# Side-chain preferences of a nanobody modelled against ribosomal protein eL18

A tyrosine at the end of a helix is the most distinctive residue of this site on large ribosomal subunit protein eL18, from an unclassified member of Candidatus Altiarchaeales. The site also includes a second helix, rich in charged residues, and a hydrophobic strand near the C-terminus. All structures and outcomes described here are computed, and none is measured.

Target sequence: MPRTHEYEDPTRLRLIEELKEAARKNNAKIWRAIAKELSRSRKNRCSVNIWKINRYTSKGDVVVVPGKLLGDGTLDHKVEIAAFRFTESAKKKIEAAGGCVRTIPELVKKNPKGSNVIIMG

Starting nanobody sequence: EVQLVESGGGLVQPGGSLRLSCAASGFQDDFIYGIGWVRRAPGKGEELVAYIYPAVDRTWYADSVKGRFTISADISKNTAYLQMNSLRVEDTAVYYCARIFGSPKHWRDADYWGQGTLVTVSS

Predicted structure:
Amino acid sequence: MPRTHEYEDPTRLRLIEELKEAARKNNAKIWRAIAKELSRSRKNRCSVNIWKINRYTSKGDVVVVPGKLLGDGTLDHKVEIAAFRFTESAKKKIEAAGGCVRTIPELVKKNPKGSNVIIMG
Amino acid sequence: EVQLVESGGGLVQPGGSLRLSCAASGFQDDFIYGIGWVRRAPGKGEELVAYIYPAVDRTWYADSVKGRFTISADISKNTAYLQMNSLRVEDTAVYYCARIFGSPKHWRDADYWGQGTLVTVSS
Repeated sequence: MPRTHEYEDPTRLRLIEELKEAARKNNAKIWRAIAKELSRSRKNRCSVNIWKINRYTSKGDVVVVPGKLLGDGTLDHKVEIAAFRFTESAKKKIEAAGGCVRTIPELVKKNPKGSNVIIMG
Repeated sequence: EVQLVESGGGLVQPGGSLRLSCAASGFQDDFIYGIGWVRRAPGKGEELVAYIYPAVDRTWYADSVKGRFTISADISKNTAYLQMNSLRVEDTAVYYCARIFGSPKHWRDADYWGQGTLVTVSS
């Protein structure tokens, strides 16, 4: 396995292709936008903390993070969140607020058009 | 670095038109966030007048501008536009573009703001 920072994680590459296909199949720009965020260079990839979710969402919102969701901050309302990766702290805070955690493919399967989904990056 | 740069402001007569531009740089090529136009008139508070979220094809307009203003985006140019038609004296304000995550109701918490462009509507 190459040791350079230019080597891409196979899981990330598969997800990117899956999202591009979902965007085309469902005529849903959101999945292409997420795939593009996941494709960014390592230094430019998004990393989002719980406090940003809390600030920019309301109870019952559905959110996708095209990167890492980190546990800093508090969450005071329930949200459904999909992310490329979660810290254990982030998962616990989402569940404690009454929300749920999903993988991005699970969210695509549940909501193929991405209706009312918020991208948090 | 992330920047939003407005342009297109100026002096216009009532009933006239202007088009404002908001060029985004330092972001990715696609708008994965919303862009809003917020105005501040002399002696008045801030008002979100229009919002676009190109990744999911959503727009929103304040009642004060509905039917007169149109927001759009050119993703390939990372630019959002506000077409302002049928301008009135009360539209006189400094217009700011802002990056808004989530819904437009959270616009006050925008994390990046442009410098503002002055629109003056007078005879």

Residues are numbered sequentially along each chain, without an antibody numbering scheme. In the starting model, Phe101, His106 and Asp109 of the binder's CDR3 loop surround that tyrosine, target Tyr56. CDR2 meets target Lys29, Ile30 and Ile119, while CDR1 lies along the helix carrying target Ala33, Lys36 and Glu37. Each step alters the running best, initially this starting design, and is compared with it.

## 1. D29W and G102A

With D29W in CDR1 and G102A in CDR3, the design ranks about the same. Binder position 29 has no lasting contact as either residue. Ala102, like the glycine, only grazes target Tyr56 and Ile118, and it also brushes Met120. Elsewhere, binder Phe31 gains packing against target Ala33 and Lys36, and binder Arg58 bonds to the backbone of target Gly114, while binder Asp109 leaves target Arg55. These shifts bring no net advantage, and neither change is kept.

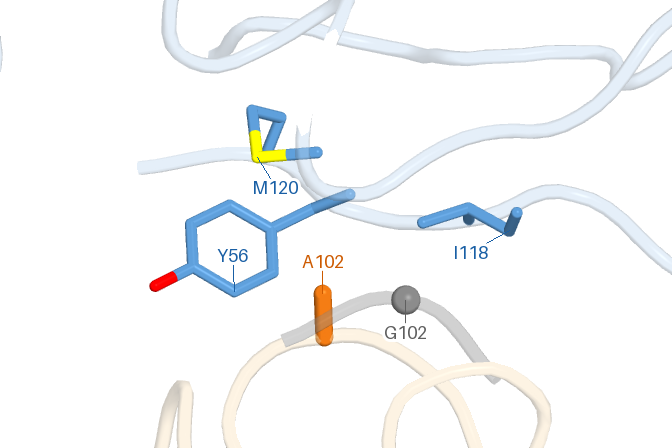
G102A beside target Tyr56, Ile118 and Met120, with the old side chain in gray, the new one in orange and target residues in blue. These views use one predicted model apiece and draw its polar contacts as dashes; only those that persist from model to model count as bonds in the text.

## 2. H106Y

H106Y in CDR3 leaves the ranking essentially unchanged. The histidine rests against target Tyr56. The tyrosine keeps that contact, reaches target Thr57 and hydrogen-bonds to both the backbone and side chain of target Ser58. However, binder Asp109 loses its packing and backbone hydrogen bond with target Tyr56, which may cancel the gain. His106 stays.

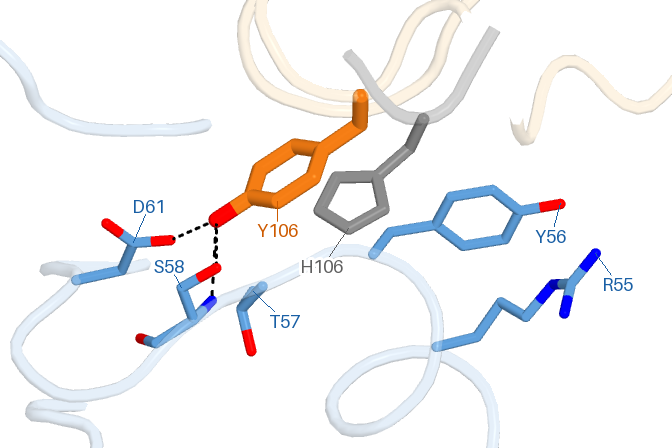
H106Y with target Arg55, Tyr56, Thr57, Ser58 and Asp61.

## 3. D57I

The CDR2 change D57I ranks far worse. Binder Asp57 lies against target Lys29 and forms a salt bridge with it, whereas the variant cannot be placed reliably on the target. Isoleucine has no charge to offer the lysine, so loss of the ion pair is the likely cause. The change is dropped.

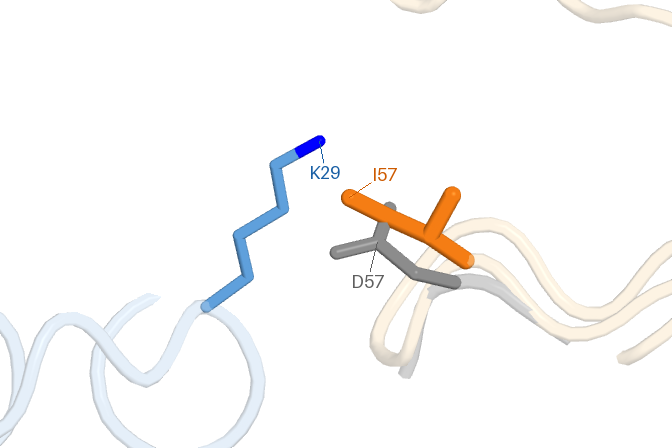
D57I near target Lys29, with the variant laid onto the earlier design's pose.

## 4. F101I and G102N

Together, F101I and G102N in CDR3 rank worse than the running best. Binder Phe101 sits against target Lys52, Tyr56 and Met120, and its neighbour Gly102 skims target Tyr56 and Ile118. The variant's position is too uncertain to assign new contacts. A branched side chain at 101 or added polar bulk at 102 could disturb the loop, but their effects cannot be separated. Neither is retained.

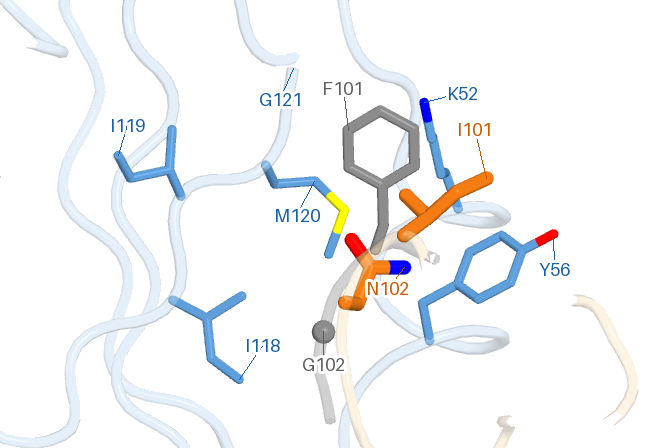
F101I and G102N with target Lys52, Tyr56 and Ile118 through Gly121.

## 5. D57R

D57R gives a design that ranks far worse and is set aside. In place of the aspartate's salt bridge to target Lys29, it would bring two positive charges together, and no dependable model of the complex emerges. Repulsion may contribute, although the similar result with neutral isoleucine suggests that removing the carboxylate is damaging enough.

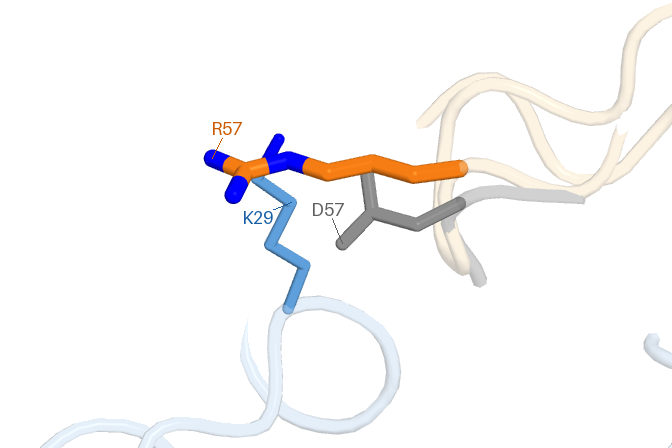
D57R and target Lys29, with the variant superimposed on the earlier design's pose.

## 6. H106I

The design carrying H106I ranks worse. The histidine ring lies against target Tyr56, while the isoleucine variant has no well-defined placement. Since tyrosine is tolerated here, the position seems to suit a flat ring with a polar group more than a purely aliphatic side chain. The running best keeps His106.

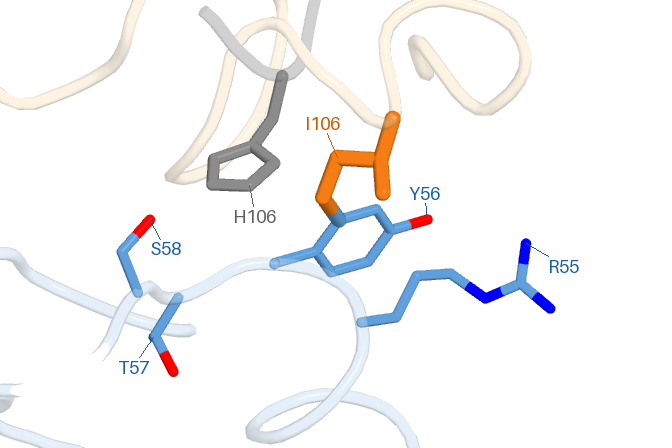
H106I alongside target Arg55, Tyr56, Thr57 and Ser58.

## 7. V56I

V56I in CDR2 ranks far better and becomes the running best. Binder Val56 touches only target Ile30, whereas the isoleucine spans target Lys29, Ile30 and Ile119. Its extra carbon plausibly fills hydrophobic space between the helix and the strand. Nearby, binder Arg58 gains a hydrogen bond to the backbone of target Gly114, and binder Asp57 gives up its packing against target Lys29 but keeps the salt bridge.

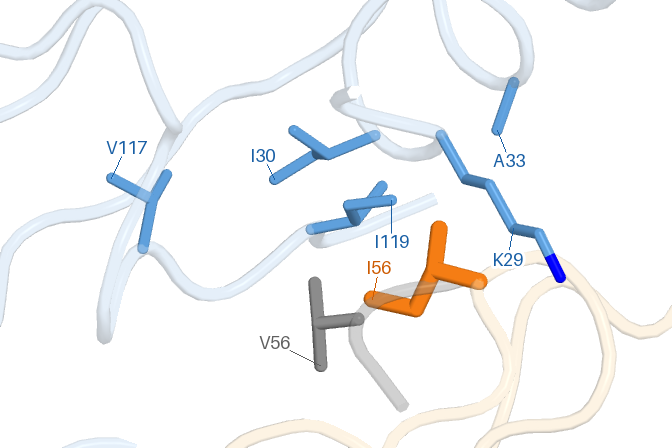
V56I among target Lys29, Ile30, Ala33, Val117 and Ile119.

## 8. I32N

Adding I32N in CDR1 makes the design rank worse. Binder Ile32 leans on the helix at target Glu37, while the asparagine instead contacts Gly121, the target's last residue. Binder Ile56 also loses touch with target Lys29. A nonpolar side chain probably sits better against the carbon portion of the glutamate than a small amide does, and Ile32 is retained.

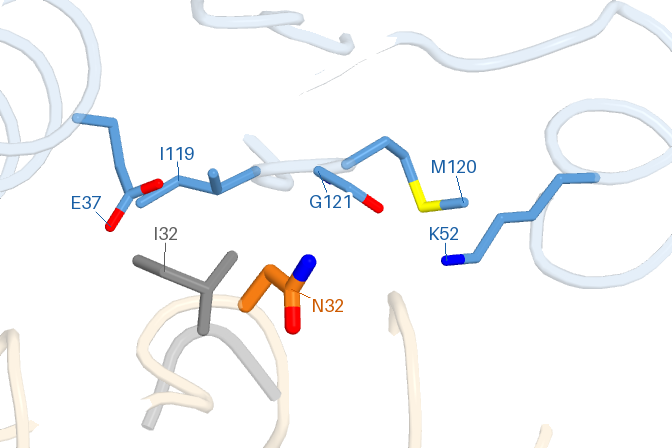
I32N with target Glu37, Lys52, Ile119, Met120 and Gly121.

## 9. H106S

H106S ranks far worse. In the current running best, His106 covers target Tyr56 and Thr57 and hydrogen-bonds to the Thr57 backbone and to target Ser58. Serine keeps only the Tyr56 contact; although polar, it appears too short to reach the other partners. A new salt bridge from binder Lys105 to target Asp61 and renewed packing of binder Asp57 against target Lys29 do not compensate, so the change is discarded.

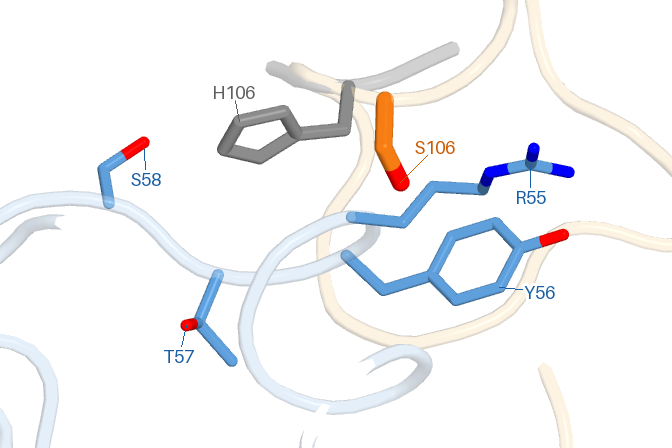
H106S next to the target segment from Arg55 to Ser58.

## 10. I56V and F101P

Combining I56V in CDR2 with F101P in CDR3 produces a design that ranks better, and both changes carry forward. The restored Val56 touches only target Ile30, giving up Lys29 and Ile119. Pro101 keeps the phenylalanine's contact with target Tyr56 but loses that with Lys52. Binder Asp30 and Asp57 gain packing against target Lys36 and Lys29, respectively.

This design differs from the start only by F101P, so proline accounts for its advantage over the start. The shorter reach of proline does not explain that gain, but its rigid ring may hold CDR3 in a suitable shape. Whether the return to valine helps or costs anything is unknown, because Ile56 is not tested alongside Pro101.

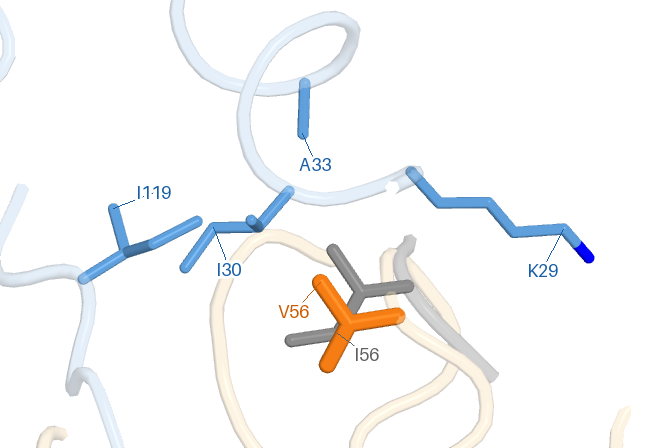
I56V among target Lys29, Ile30, Ala33 and Ile119.

## 11. D57Y

With D57Y, the design ranks far worse. The aspartate's packing and salt bridge with target Lys29 disappear, and the tyrosine finds no consistent partner. Binder Asp30 also loses its packing against target Lys36. Aliphatic, basic and aromatic replacements all fare badly at binder position 57, which points to the negative charge as the feature that matters. Asp57 remains.

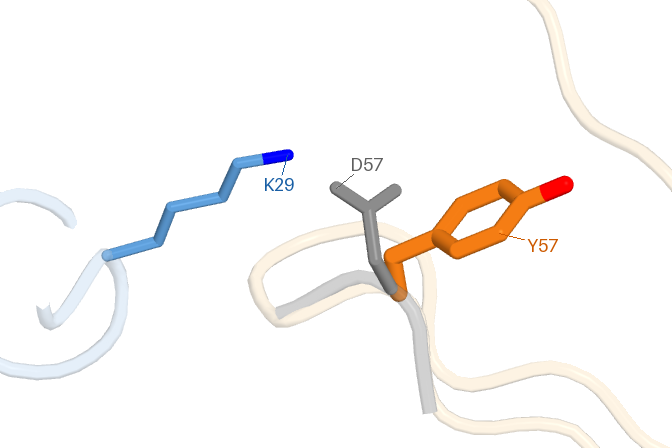
D57Y shown with target Lys29.

## 12. Y53L and S103F

The pairing of Y53L in CDR2 with S103F in CDR3 ranks far worse and is not kept. In the running best, binder Tyr53 rests on target Ile119, and binder Ser103 shares a backbone-to-backbone hydrogen bond with target Tyr56. The variant yields no trustworthy arrangement. A bulky phenylalanine might obstruct that close backbone approach, but the leucine could also be responsible.

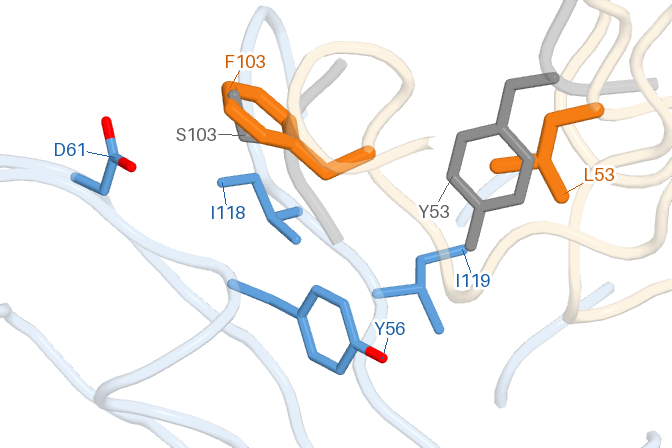
S103F and Y53L with target Tyr56, Asp61, Ile118 and Ile119.

## 13. P101G and H106D

When CDR3 receives P101G and H106D, the design ranks far worse. Binder Pro101 and His106 both contact target Tyr56, and the histidine also hydrogen-bonds to target Ser58 and the backbone of target Arg55 and Thr57. The variant's placement is unresolved. Glycine loosens a backbone and aspartate lacks the histidine's ring, so either could undermine this part of the interface. Both changes are dropped.

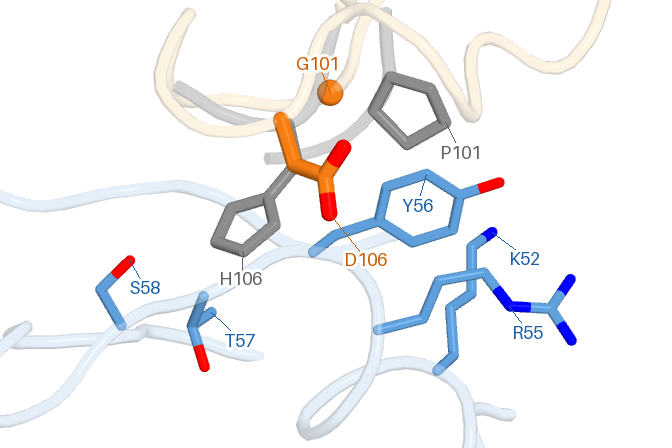
H106D and P101G near target Lys52 and Arg55 through Ser58, with the variant laid onto the earlier design's pose.

## 14. R58T and G102T

R58T in CDR2, made with G102T in CDR3, ranks far worse. Binder Arg58 hydrogen-bonds to the backbone of target Gly114 and Val117 and lies against Asn116, while binder Gly102 lightly touches target Tyr56, Ile118 and Met120. No reliable contacts can be assigned to the variant. Threonine may be too short at 58, too bulky at 102, or both. The running best is unchanged.

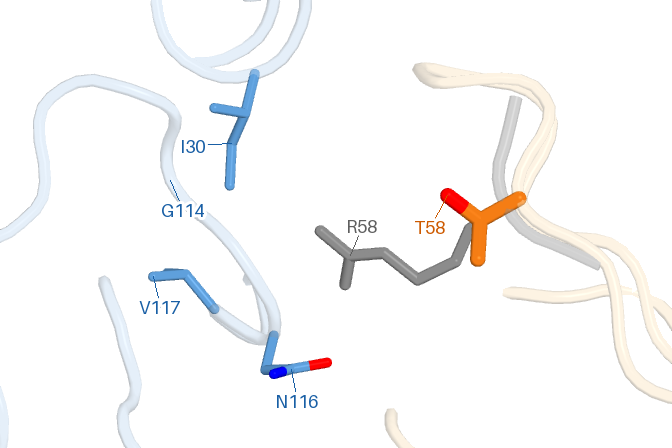
R58T with target Ile30, Gly114, Asn116 and Val117, the variant overlaid on the earlier design's pose.

## 15. Y53I

The single CDR2 change Y53I ranks better and joins the running best. Binder Tyr53 contacts target Ile119, yet the isoleucine has no persistent target contact. Elsewhere, binder Tyr33 gains a hydrogen bond to target Lys52, and binder Asp57 loses its packing against target Lys29. The contacts at position 53 do not explain the gain; the smaller side chain may act indirectly, letting CDR1 settle differently.

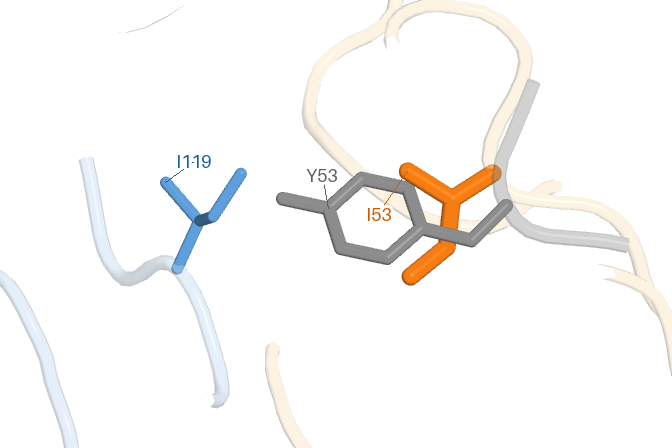
Y53I shown with target Ile119.

## 16. R58F

The R58F variant ranks worse. Binder Arg58 donates hydrogen bonds to the backbone of target Gly114 and Val117, whereas phenylalanine has no side-chain donor and makes no stable contact. This edge of the target appears to favor a long donor over hydrophobic bulk, and Arg58 stays.

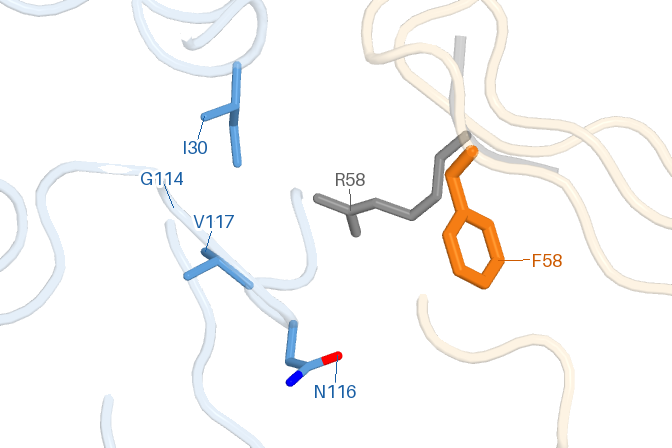
R58F with target Ile30, Gly114, Asn116 and Val117.

## 17. D30H

D30H in CDR1 ranks roughly level with the running best. Binder Asp30 rests against target Lys36 and forms a salt bridge with it, but also sits near the like charge of target Glu37. Histidine instead hydrogen-bonds to Glu37 and lies against both it and target Arg40. Losing an attraction while relieving a repulsion may be an even trade, and the change is not adopted.

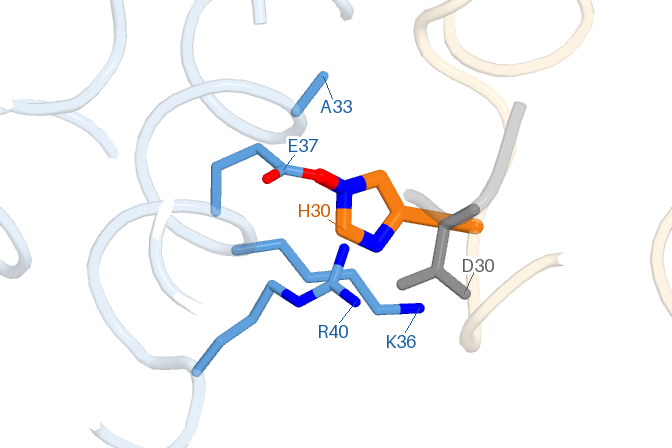
D30H beside target Ala33, Lys36, Glu37 and Arg40.

## Overall best design

The design from step 15 is the best overall. It differs from the start by Y53I and F101P, ranks far better than the start, and has a confidently predicted interface.

Final nanobody sequence: EVQLVESGGGLVQPGGSLRLSCAASGFQDDFIYGIGWVRRAPGKGEELVAYIIPAVDRTWYADSVKGRFTISADISKNTAYLQMNSLRVEDTAVYYCARIPGSPKHWRDADYWGQGTLVTVSS

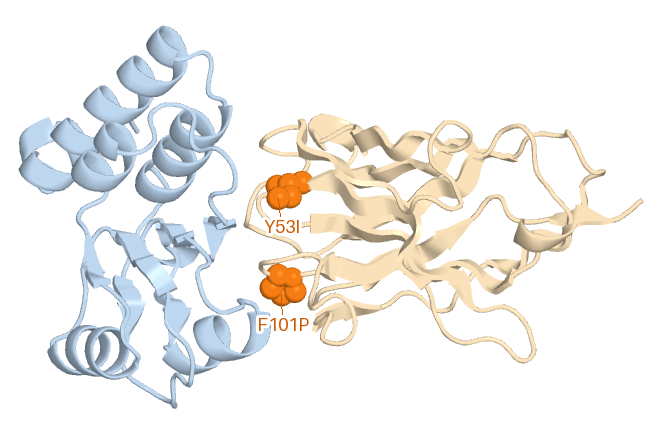
The whole final complex, with the target in pale blue, the binder in pale orange and the side chains changed by Y53I and F101P as orange spheres.

## What the target favors

Around target Tyr56, the predictions favor a CDR3 with proline at 101 and a ring capable of hydrogen bonding at 106, either histidine or, in the starting design, tyrosine. Binder Ser103 and Asp109 add hydrogen bonds to that target tyrosine through their backbones.

In CDR2, they favor aspartate at 57 to pair with target Lys29, arginine at 58 to reach the backbone of target Gly114 and Val117, and a branched hydrophobic residue at 56 against target Ile30. Isoleucine outranks valine there when 101 is phenylalanine, and it outranks tyrosine at 53 without steadily touching the target. In CDR1, nonpolar Ile32 suits the surface formed by target Glu37 and Ile119, binder Tyr33 bonds to target Lys52 and Gly121, and position 30 accepts aspartate or histidine.

For predicted binding, the changes to avoid are loss of the negative charge at binder position 57, serine or isoleucine at 106, phenylalanine at 58 and asparagine at 32. Asparagine or threonine at 102 and phenylalanine at 103 also warrant caution, although they appear only in paired changes.